Designing an antibody Fv against HypC

Our target was HypC, a small hydrogenase maturation factor from Rhizobium leguminosarum bv. viciae.

Target sequence: MCLAIPVQVKELLPDNMAKVTLDGVSKIVSTALVDDVKVGDYVVLHVGYALAKIDPEEAERTLALIRERAMGDAA

The site lay mostly on strands, taking in HypC L13, M17, K19, L22, V25 to S30, L45, H46 and Y49, with loops at D23 and G24 and at V47 and G48.

The binder began as this Fv: VH: QVQLVQSGAEVKKPGASVKVSCKASGYTFTDYYMNWVRQAPGQGLEWMGEIDPESGGTYYDEKFQGRVTMTRDTSISTAYMELSRLRSDDTAVYYCARYEWDSFGSFPYWGQGTTVTVSS VL: DIQMTQSPSFLSASVGDRVTITCRASQSIKNVLAWYQQKPEKAPKRLIYKASNLDSGVPSRFSGSGSGTEFTLTISSLQPEDFATYYCQQSLGFSATFGQGTKLEIK

Structure prediction before any mutation:
Amino acid sequence: MCLAIPVQVKELLPDNMAKVTLDGVSKIVSTALVDDVKVGDYVVLHVGYALAKIDPEEAERTLALIRERAMGDAA
Amino acid sequence: QVQLVQSGAEVKKPGASVKVSCKASGYTFTDYYMNWVRQAPGQGLEWMGEIDPESGGTYYDEKFQGRVTMTRDTSISTAYMELSRLRSDDTAVYYCARYEWDSFGSFPYWGQGTTVTVSS
Amino acid sequence: DIQMTQSPSFLSASVGDRVTITCRASQSIKNVLAWYQQKPEKAPKRLIYKASNLDSGVPSRFSGSGSGTEFTLTISSLQPEDFATYYCQQSLGFSATFGQGTKLEIK
């Protein structure tokens, strides 16, 4: 569920909201807890809220690990 | 005149799989995510997951991870939901519903529902 | 996962009554909440989105309010066609959760 999964910001929306993407699926989240969020940033989610920006290299490493485990589970 | 038309009722044995289709019309199929929601007899609505028909990307509710597969065929504007290893508590009406971003992910359009009965 | 709890689960009322149905989220969902009406053997019909926006074609006797964790659907003067089951739904983040439903019956 909420494993501090990094997602990438695709679009900023009014009222401290953003469209974020994970594995080709985009969703609406709140950015109210994080300052200066920009398109392209990676953020860590907790139950629909971005908690922090995360370094792009760290985000990609984390996503690679998550994808490896998901592929193993599907196999 | 958005319409979502689903395939007909199915009767299955435990352990089998079912694949329900949802044909969209009246809008650009690839512009909106398709969601699947089920409802067991006398029970509430249960979200199952969604697919982005443009990319084929999916996200499944944890409860169905490993048993559900959502796909689409963009050439015929049709989304599919397949549920495997059926058991009796999978008996439900299965709905497709169109996700709408402008309403923050609510569903203004629903298919008519497909009844799936799982019995021994 | 965000839990959505509706109250009451069952409501009996008369035509002309003002009724209020409440939905509570286990965590803040801001205004990312919708209300649906469902009649027997029919698909749900969206009434309200973003907590308070009335869907087109929905009678003005329906209204929604709230934000954060507490939300209400109000029918200001109940009509015969309003007897149905009502569901709230949240969709903040990668979770979509419905309340358990409120069945509204004629008294």

Every verdict on binding here, like every structure, came from computation rather than experiment. Binder residues carry a VH or VL label and are numbered sequentially along each chain, not by an antibody scheme. Each mutant was built on the best design so far, the baseline, and compared with it. The starting Fv had no reliable placement on HypC.

1. The VL K30->S mutant was predicted to bind the target worse. This CDR-L1 substitution traded a long, positive side chain for a small hydroxyl. Neither version could be placed with confidence, so contacts could not explain the decline.

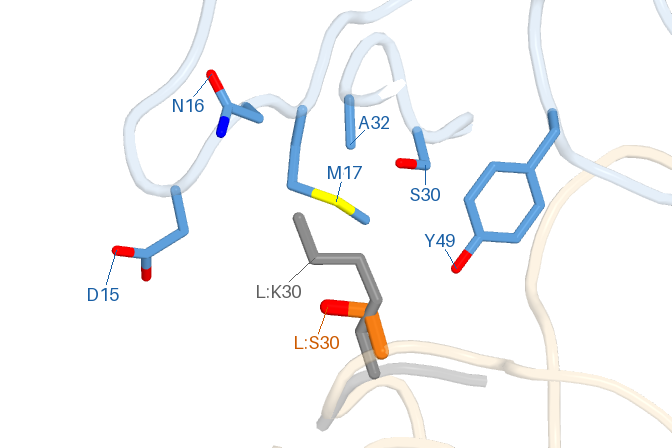
VL K30->S near HypC M17, S30 and Y49, with the old side chain gray, the new one orange and target residues blue. These views use one predicted model apiece and draw its polar contacts as dashes; only those that persist from model to model count as bonds in the text.

2. Next came VL F94->Q, and modelled binding dropped. An aromatic ring in CDR-L3 became a neutral amide. The complex remained too uncertain to interpret, and the starting design stayed as the baseline.

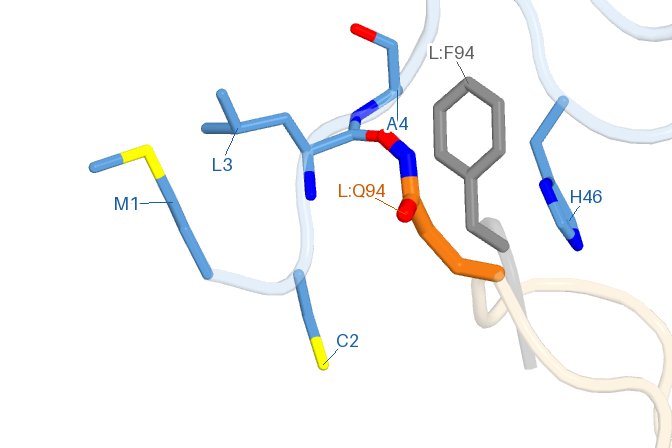
VL F94->Q near HypC M1 to A4 and H46, with the old binder laid onto the new pose.

3. The predicted effect on affinity of VL K30->V, S91->N and F94->E was strongly beneficial. A defined interface emerged. VL E94 lay against HypC L22, L45 and V47, hydrogen-bonding through its backbone to K27 and through its side chain to the backbone of V47 and G48. A carboxylate suits a loop's exposed backbone amides, so it plausibly acted as an anchor. VL V30 only grazed HypC S30 and Y49, as VL N91 did I28, though no substitution was tested alone. All three entered the baseline.

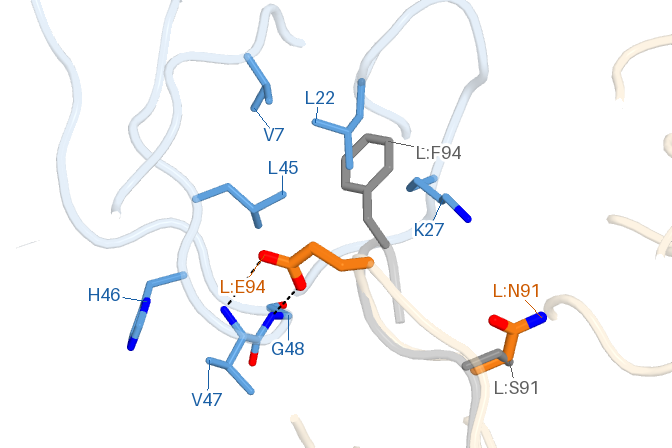
VL F94->E and S91->N with HypC L22, K27, L45, V47 and G48.

4. Per the model, VL L92->Q greatly impaired recognition of the target. This CDR-L3 leucine had nestled against HypC I28, V29, G48 and Y49, and with glutamine no dependable pose remained. A polar amide probably fitted that largely hydrophobic patch poorly.

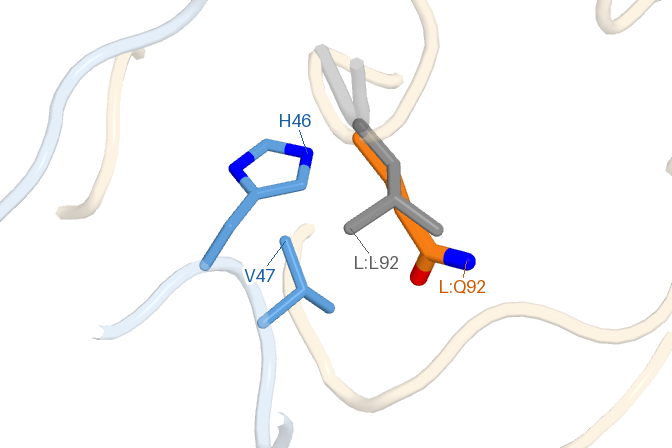
VL L92->Q near HypC H46 and V47, with the old binder superposed on the new pose.

5. The VH Y33->E mutant was expected to bind worse. In CDR-H1, glutamate kept the tyrosine's contacts with HypC V25 and S26, including the hydrogen bond to the S26 backbone. The cost may have arisen elsewhere: VH W101 lost its packing against HypC K27, VL L92 against I28, and VL E94 against L22. New CDR-H2 contacts with HypC G24 and V25 apparently did not compensate.

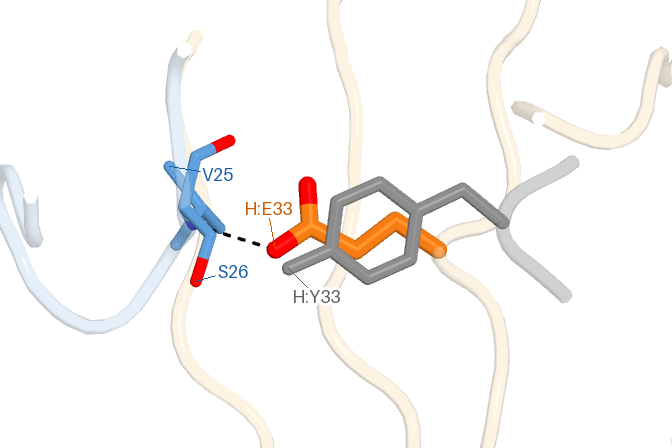
VH Y33->E beside HypC V25 and S26.

6. With VH Y59->A, VH F104->M and VL V30->N, computed binding fell sharply, and the pose became uncertain. VH Y59 in CDR-H2 had covered HypC L22, D23, V25 and K27, while VH F104 in CDR-H3 had met M17 and I28. Losing both rings probably mattered more than changing the lightly engaged VL V30, but the effects could not be separated.

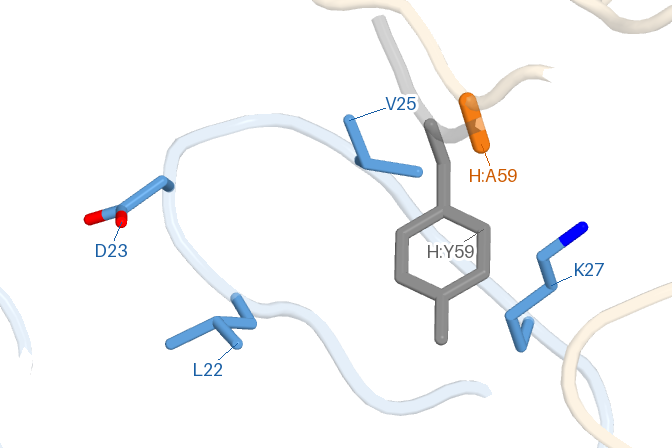
VH Y59->A with HypC L22, D23, V25 and K27.

7. The modelled effect of VL Q27->F on affinity was detrimental. The CDR-L1 glutamine had both touched HypC V47 and hydrogen-bonded to its backbone. Phenylalanine kept the touch but had no polar group for the bond. VL E94 also lost its bond to HypC V47 and its packing against L45 and V47, suggesting that these neighbouring interactions supported each other.

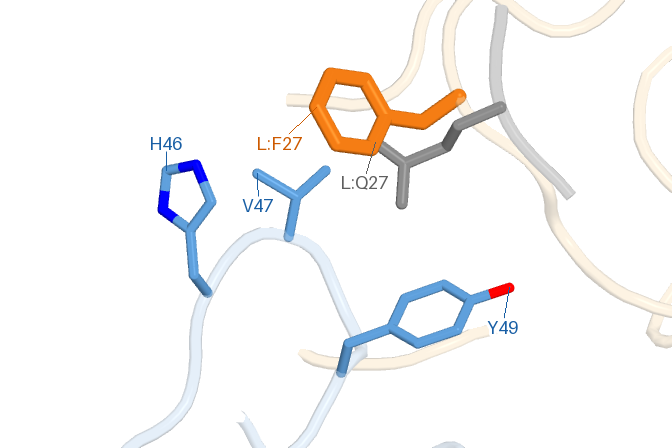
VL Q27->F near HypC H46, V47 and Y49.

8. According to the model, VH T58->H slightly enhanced recognition. Threonine and histidine alike only skimmed HypC D23 and V25 from CDR-H2, so the contacts left this small gain unexplained. The histidine was carried forward.

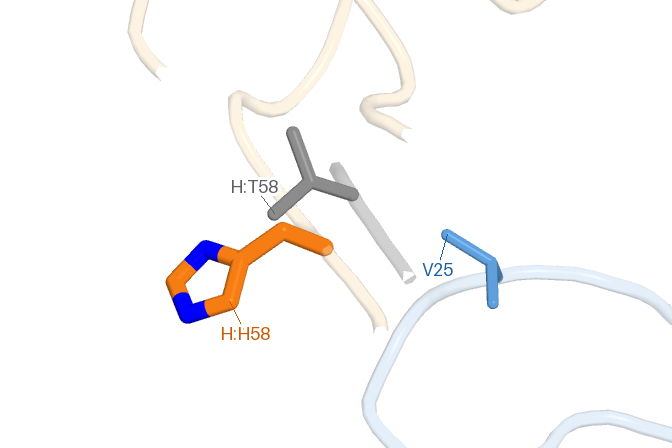
VH T58->H beside HypC V25.

9. The mutant with VH D52->V, VH S55->L and VL L92->T was predicted to bind far worse, and it lacked a trustworthy pose. The two CDR-H2 residues had merely brushed the region around HypC G24. VL L92 had been well packed, so its replacement by a shorter, more polar threonine was the likeliest cause, echoing the glutamine result.

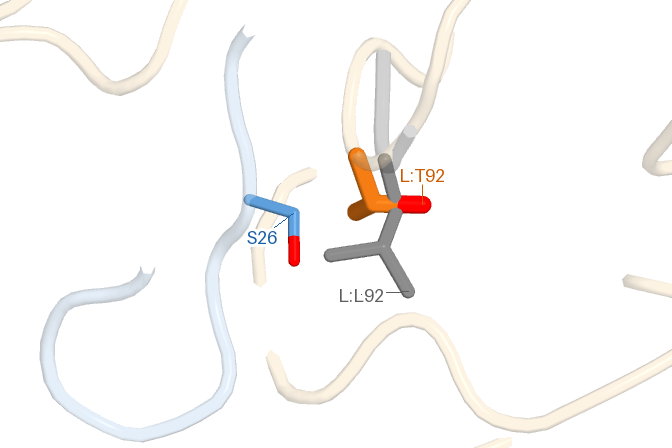
VL L92->T near HypC S26, with the old binder overlaid on the new pose.

10. When VH G57->Y, VL N31->M and VL E94->S were tried, modelled binding dropped steeply and the placement became unreliable. Serine was probably too short to reach the backbone of HypC V47 and G48 as glutamate had. The other substitutions added bulk at glancing contacts, VH G57 by HypC G24 and V25 and VL N31 by M17, and may have contributed.

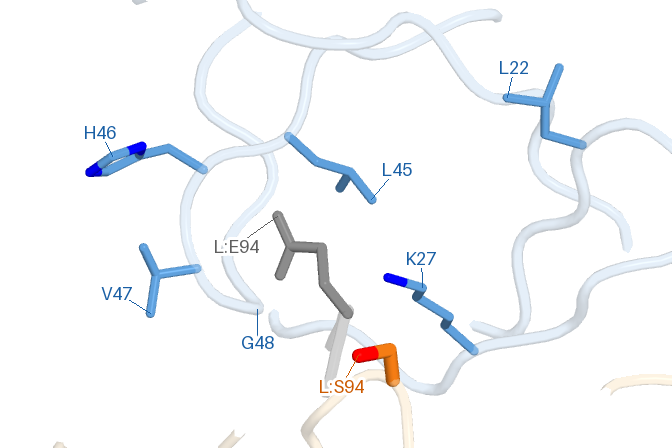
VL E94->S with HypC L22, K27, L45, V47 and G48.

11. The expected effect on affinity of VH W101->E, VH G105->L and VL L92->Y was severely detrimental. No clear pose survived. VH W101 in CDR-H3 had spanned HypC K19, S26, K27 and I28, whereas VH G105 had made no consistent contact. Tyrosine may have been too large for the space VL L92 filled, though any of the three could have been responsible.

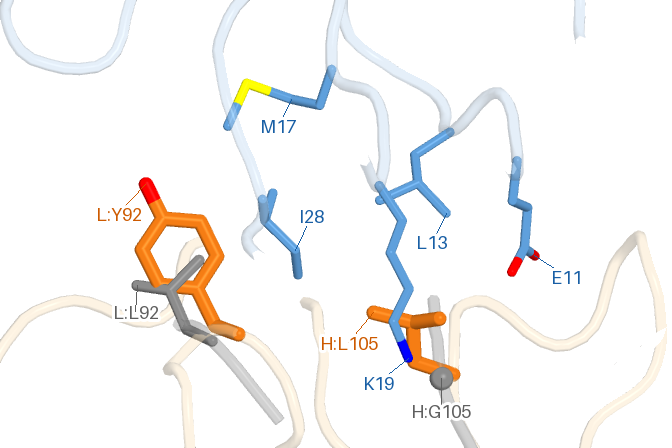
VL L92->Y and VH G105->L near HypC L13, M17, K19 and I28, with the old binder laid onto the new pose.

12. Per the model, VH S55->N, VH W101->F and VL E94->Q badly impaired recognition. Each was chemically modest, yet the Fv could no longer be placed with confidence. Glutamine kept the shape of VL E94 without its charge, hinting that the HypC V47 and G48 backbone preferred a carboxylate. The accompanying VH substitutions left that unproven.

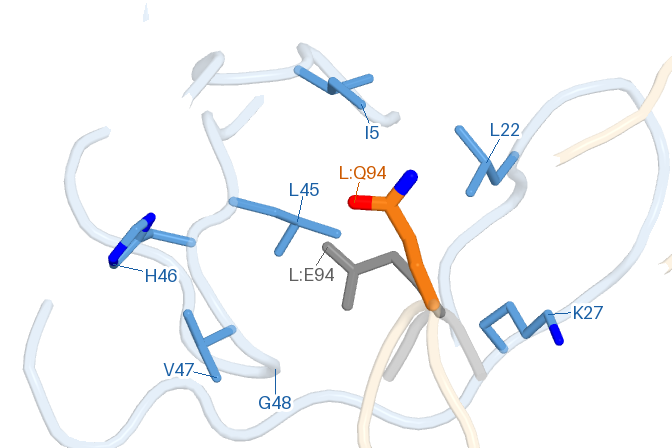
VL E94->Q with HypC L22, K27, L45, V47 and G48.

13. The VL V30->L mutant bound slightly worse in the prediction. In this baseline the valine rested against HypC M17. The longer leucine kept that contact and also reached HypC S30, so added contact brought no benefit, and the small loss had no evident cause.

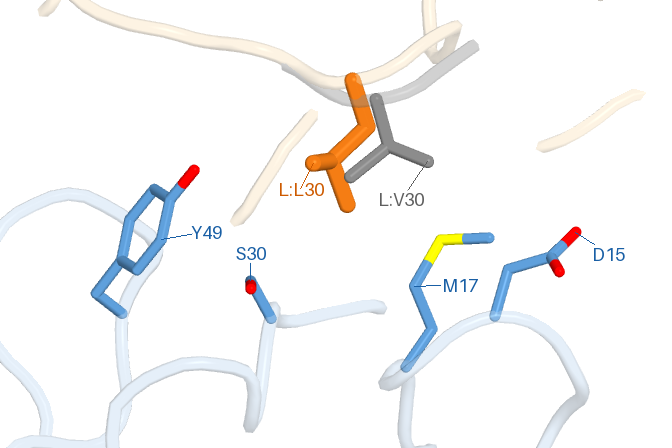
VL V30->L near HypC D15, M17, S30 and Y49.

14. With VH G57->L, VH H58->K and VL E94->M, predicted binding plunged, leaving no credible pose. Both VH positions had made only faint contact around HypC D23 to V25. Methionine could offer hydrophobic surface to HypC L22 and L45, but could not reproduce the glutamate's hydrogen bonds, which again suggested that packing alone was insufficient there.

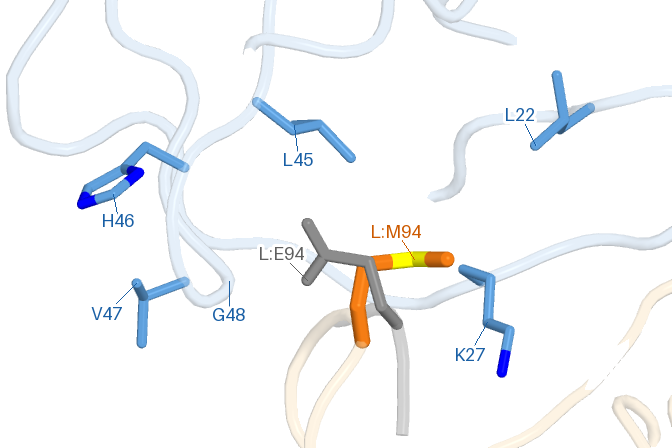
VL E94->M with HypC L22, K27, L45, V47 and G48.

15. The computed effect of VH W101->I on affinity was strongly detrimental. Isoleucine still met HypC S26, K27 and I28 but no longer reached K19. VH Y33 lost its packing and hydrogen bond at HypC S26, VH Y59 left L22, and VH D52 came close to the like-charged D23. The branched side chain seemed to unsettle the surrounding VH contacts.

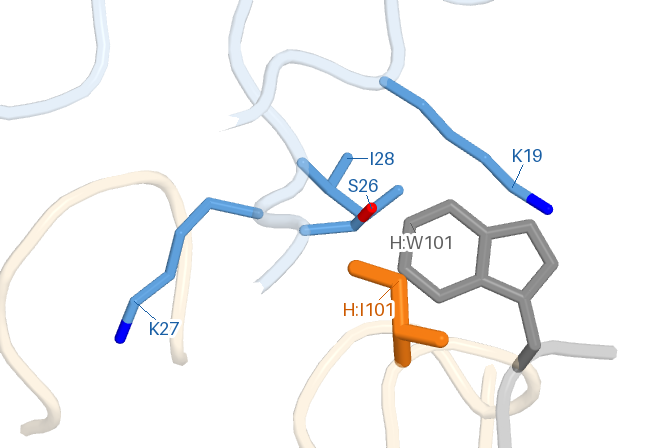
VH W101->I with HypC K19, S26, K27 and I28.

16. In the model, VH Y33->V, VH W101->H and VL Q27->I greatly weakened recognition. Valine and isoleucine preserved local packing but gave up hydrogen bonds to the backbone of HypC S26 and V47, respectively. Histidine kept HypC I28 and picked up L13 while leaving K19, S26 and K27. The missing backbone bonds plausibly accounted for part of the loss.

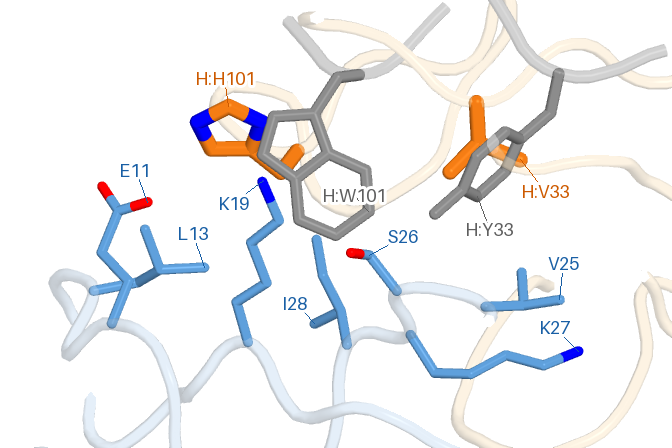
VH W101->H and Y33->V near HypC L13, K19 and V25 to I28.

17. The mutant with VH W101->Y, VH S103->T and VL E94->F was expected to bind far worse. Phenylalanine spread across HypC V7, V20, L22, V25, K27 and L45, but the glutamate's hydrogen bonds vanished. The new tyrosine bonded to HypC E11, the threonine made no lasting contact, and VH Y59 lost its packing against L22, D23 and K27. Broad hydrophobic contact apparently could not replace what was lost.

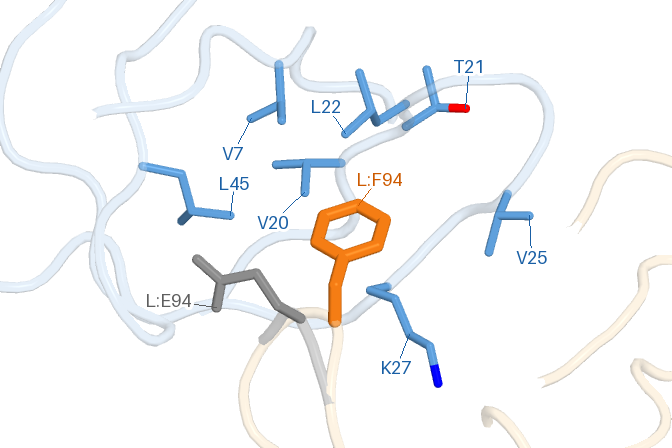
VL E94->F among HypC V7, V20, L22, V25, K27 and L45.

18. Next came VH Y33->E, E54->K and W101->G, and modelled binding rose. VH E33 retained the contacts with HypC V25 and S26 and added a hydrogen bond to the S26 side chain. VH K54 had no steady partner, and VH G101 only grazed HypC K19 and I28. Meanwhile VH E50 settled against HypC V25, VH Y99 against S26, and VH H58 bonded backbone to backbone with D23. Since VH Y33->E alone had fared worse, context mattered. Perhaps glycine let the neighbouring loops settle in a way that larger replacements had not. All three substitutions joined the baseline.

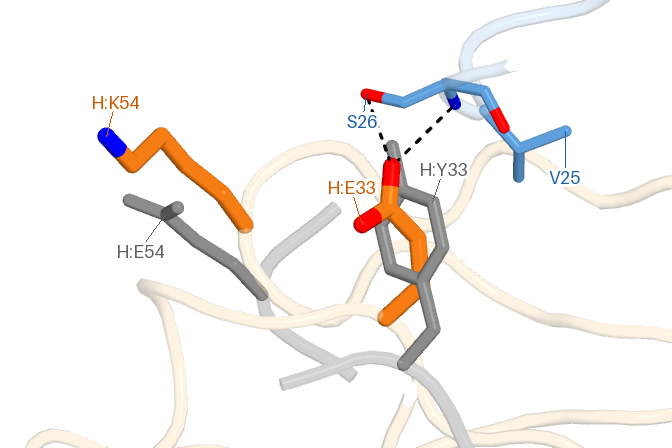
VH Y33->E and E54->K with HypC V25 and S26.

19. The predicted effect of VH D52->Y on affinity was detrimental. Either residue made only marginal contact with HypC G24 and V25. VH H58 gained contact with HypC A74 and VH Y99 bonded to the S26 backbone, but VH Y59 lost its packing against K27, which may have outweighed those gains.

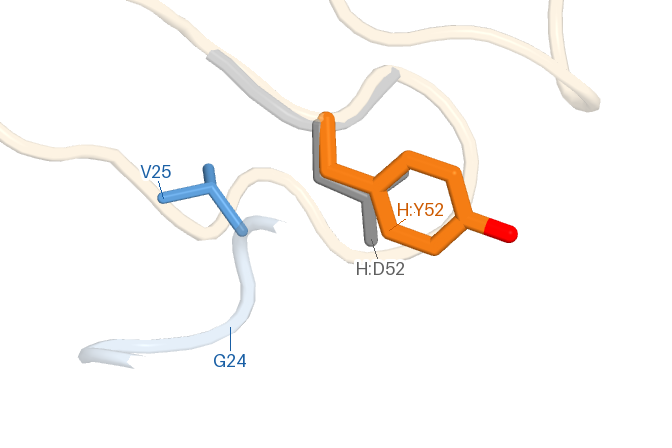
VH D52->Y near HypC G24 and V25, with the old binder superposed on the new pose.

The best design overall was mutant 18, carrying VH Y33->E, E54->K, T58->H and W101->G with VL K30->V, S91->N and F94->E. Its predicted binding was far better than at the start, with moderate confidence in the interface.

Final sequence: VH: QVQLVQSGAEVKKPGASVKVSCKASGYTFTDYEMNWVRQAPGQGLEWMGEIDPKSGGHYYDEKFQGRVTMTRDTSISTAYMELSRLRSDDTAVYYCARYEGDSFGSFPYWGQGTTVTVSS VL: DIQMTQSPSFLSASVGDRVTITCRASQSIVNVLAWYQQKPEKAPKRLIYKASNLDSGVPSRFSGSGSGTEFTLTISSLQPEDFATYYCQQNLGESATFGQGTKLEIK

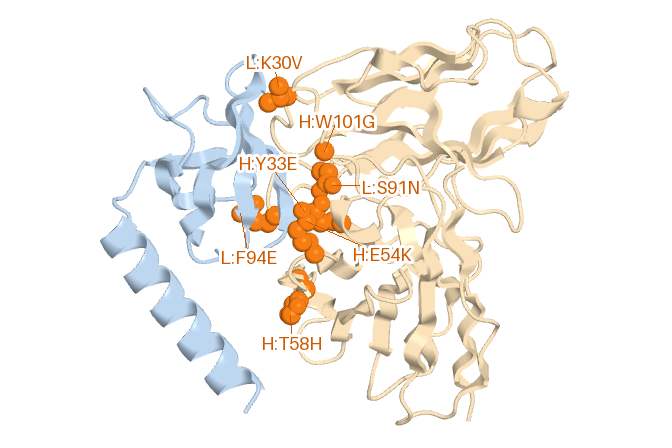
The whole final complex, with HypC pale blue, the binder pale orange and side chains that differ from the start as orange spheres.

So what did HypC want from a binder? On the VL side, the predictions favored hydrogen bonds to exposed target backbone, flanked by hydrophobic packing. That meant a carboxylate at VL E94 for the HypC V47 and G48 loop, an amide at VL Q27 for V47, and leucine at VL L92 against V29, G48 and Y49. Beside HypC M17, VL V30 was marginally preferred to leucine.

On the VH side, they favored a hydrogen-bonding side chain at position 33 facing HypC S26, with glutamate preferred only alongside VH K54 and G101. The best design kept aromatic rings at VH Y59, over HypC L22, D23 and K27, and at VH F104, over L13 and I28. It also paired acids with the target's lysines, in salt bridges from VH E50 to HypC K27 and from VH D102 to K19.

The predictions argued against polar or bulky replacements for VL L92, isoleucine at VH position 101, and trading bonds to the target backbone for more hydrophobic surface. Several of these lessons rested on combined substitutions, so they applied most safely to the arrangement as a whole.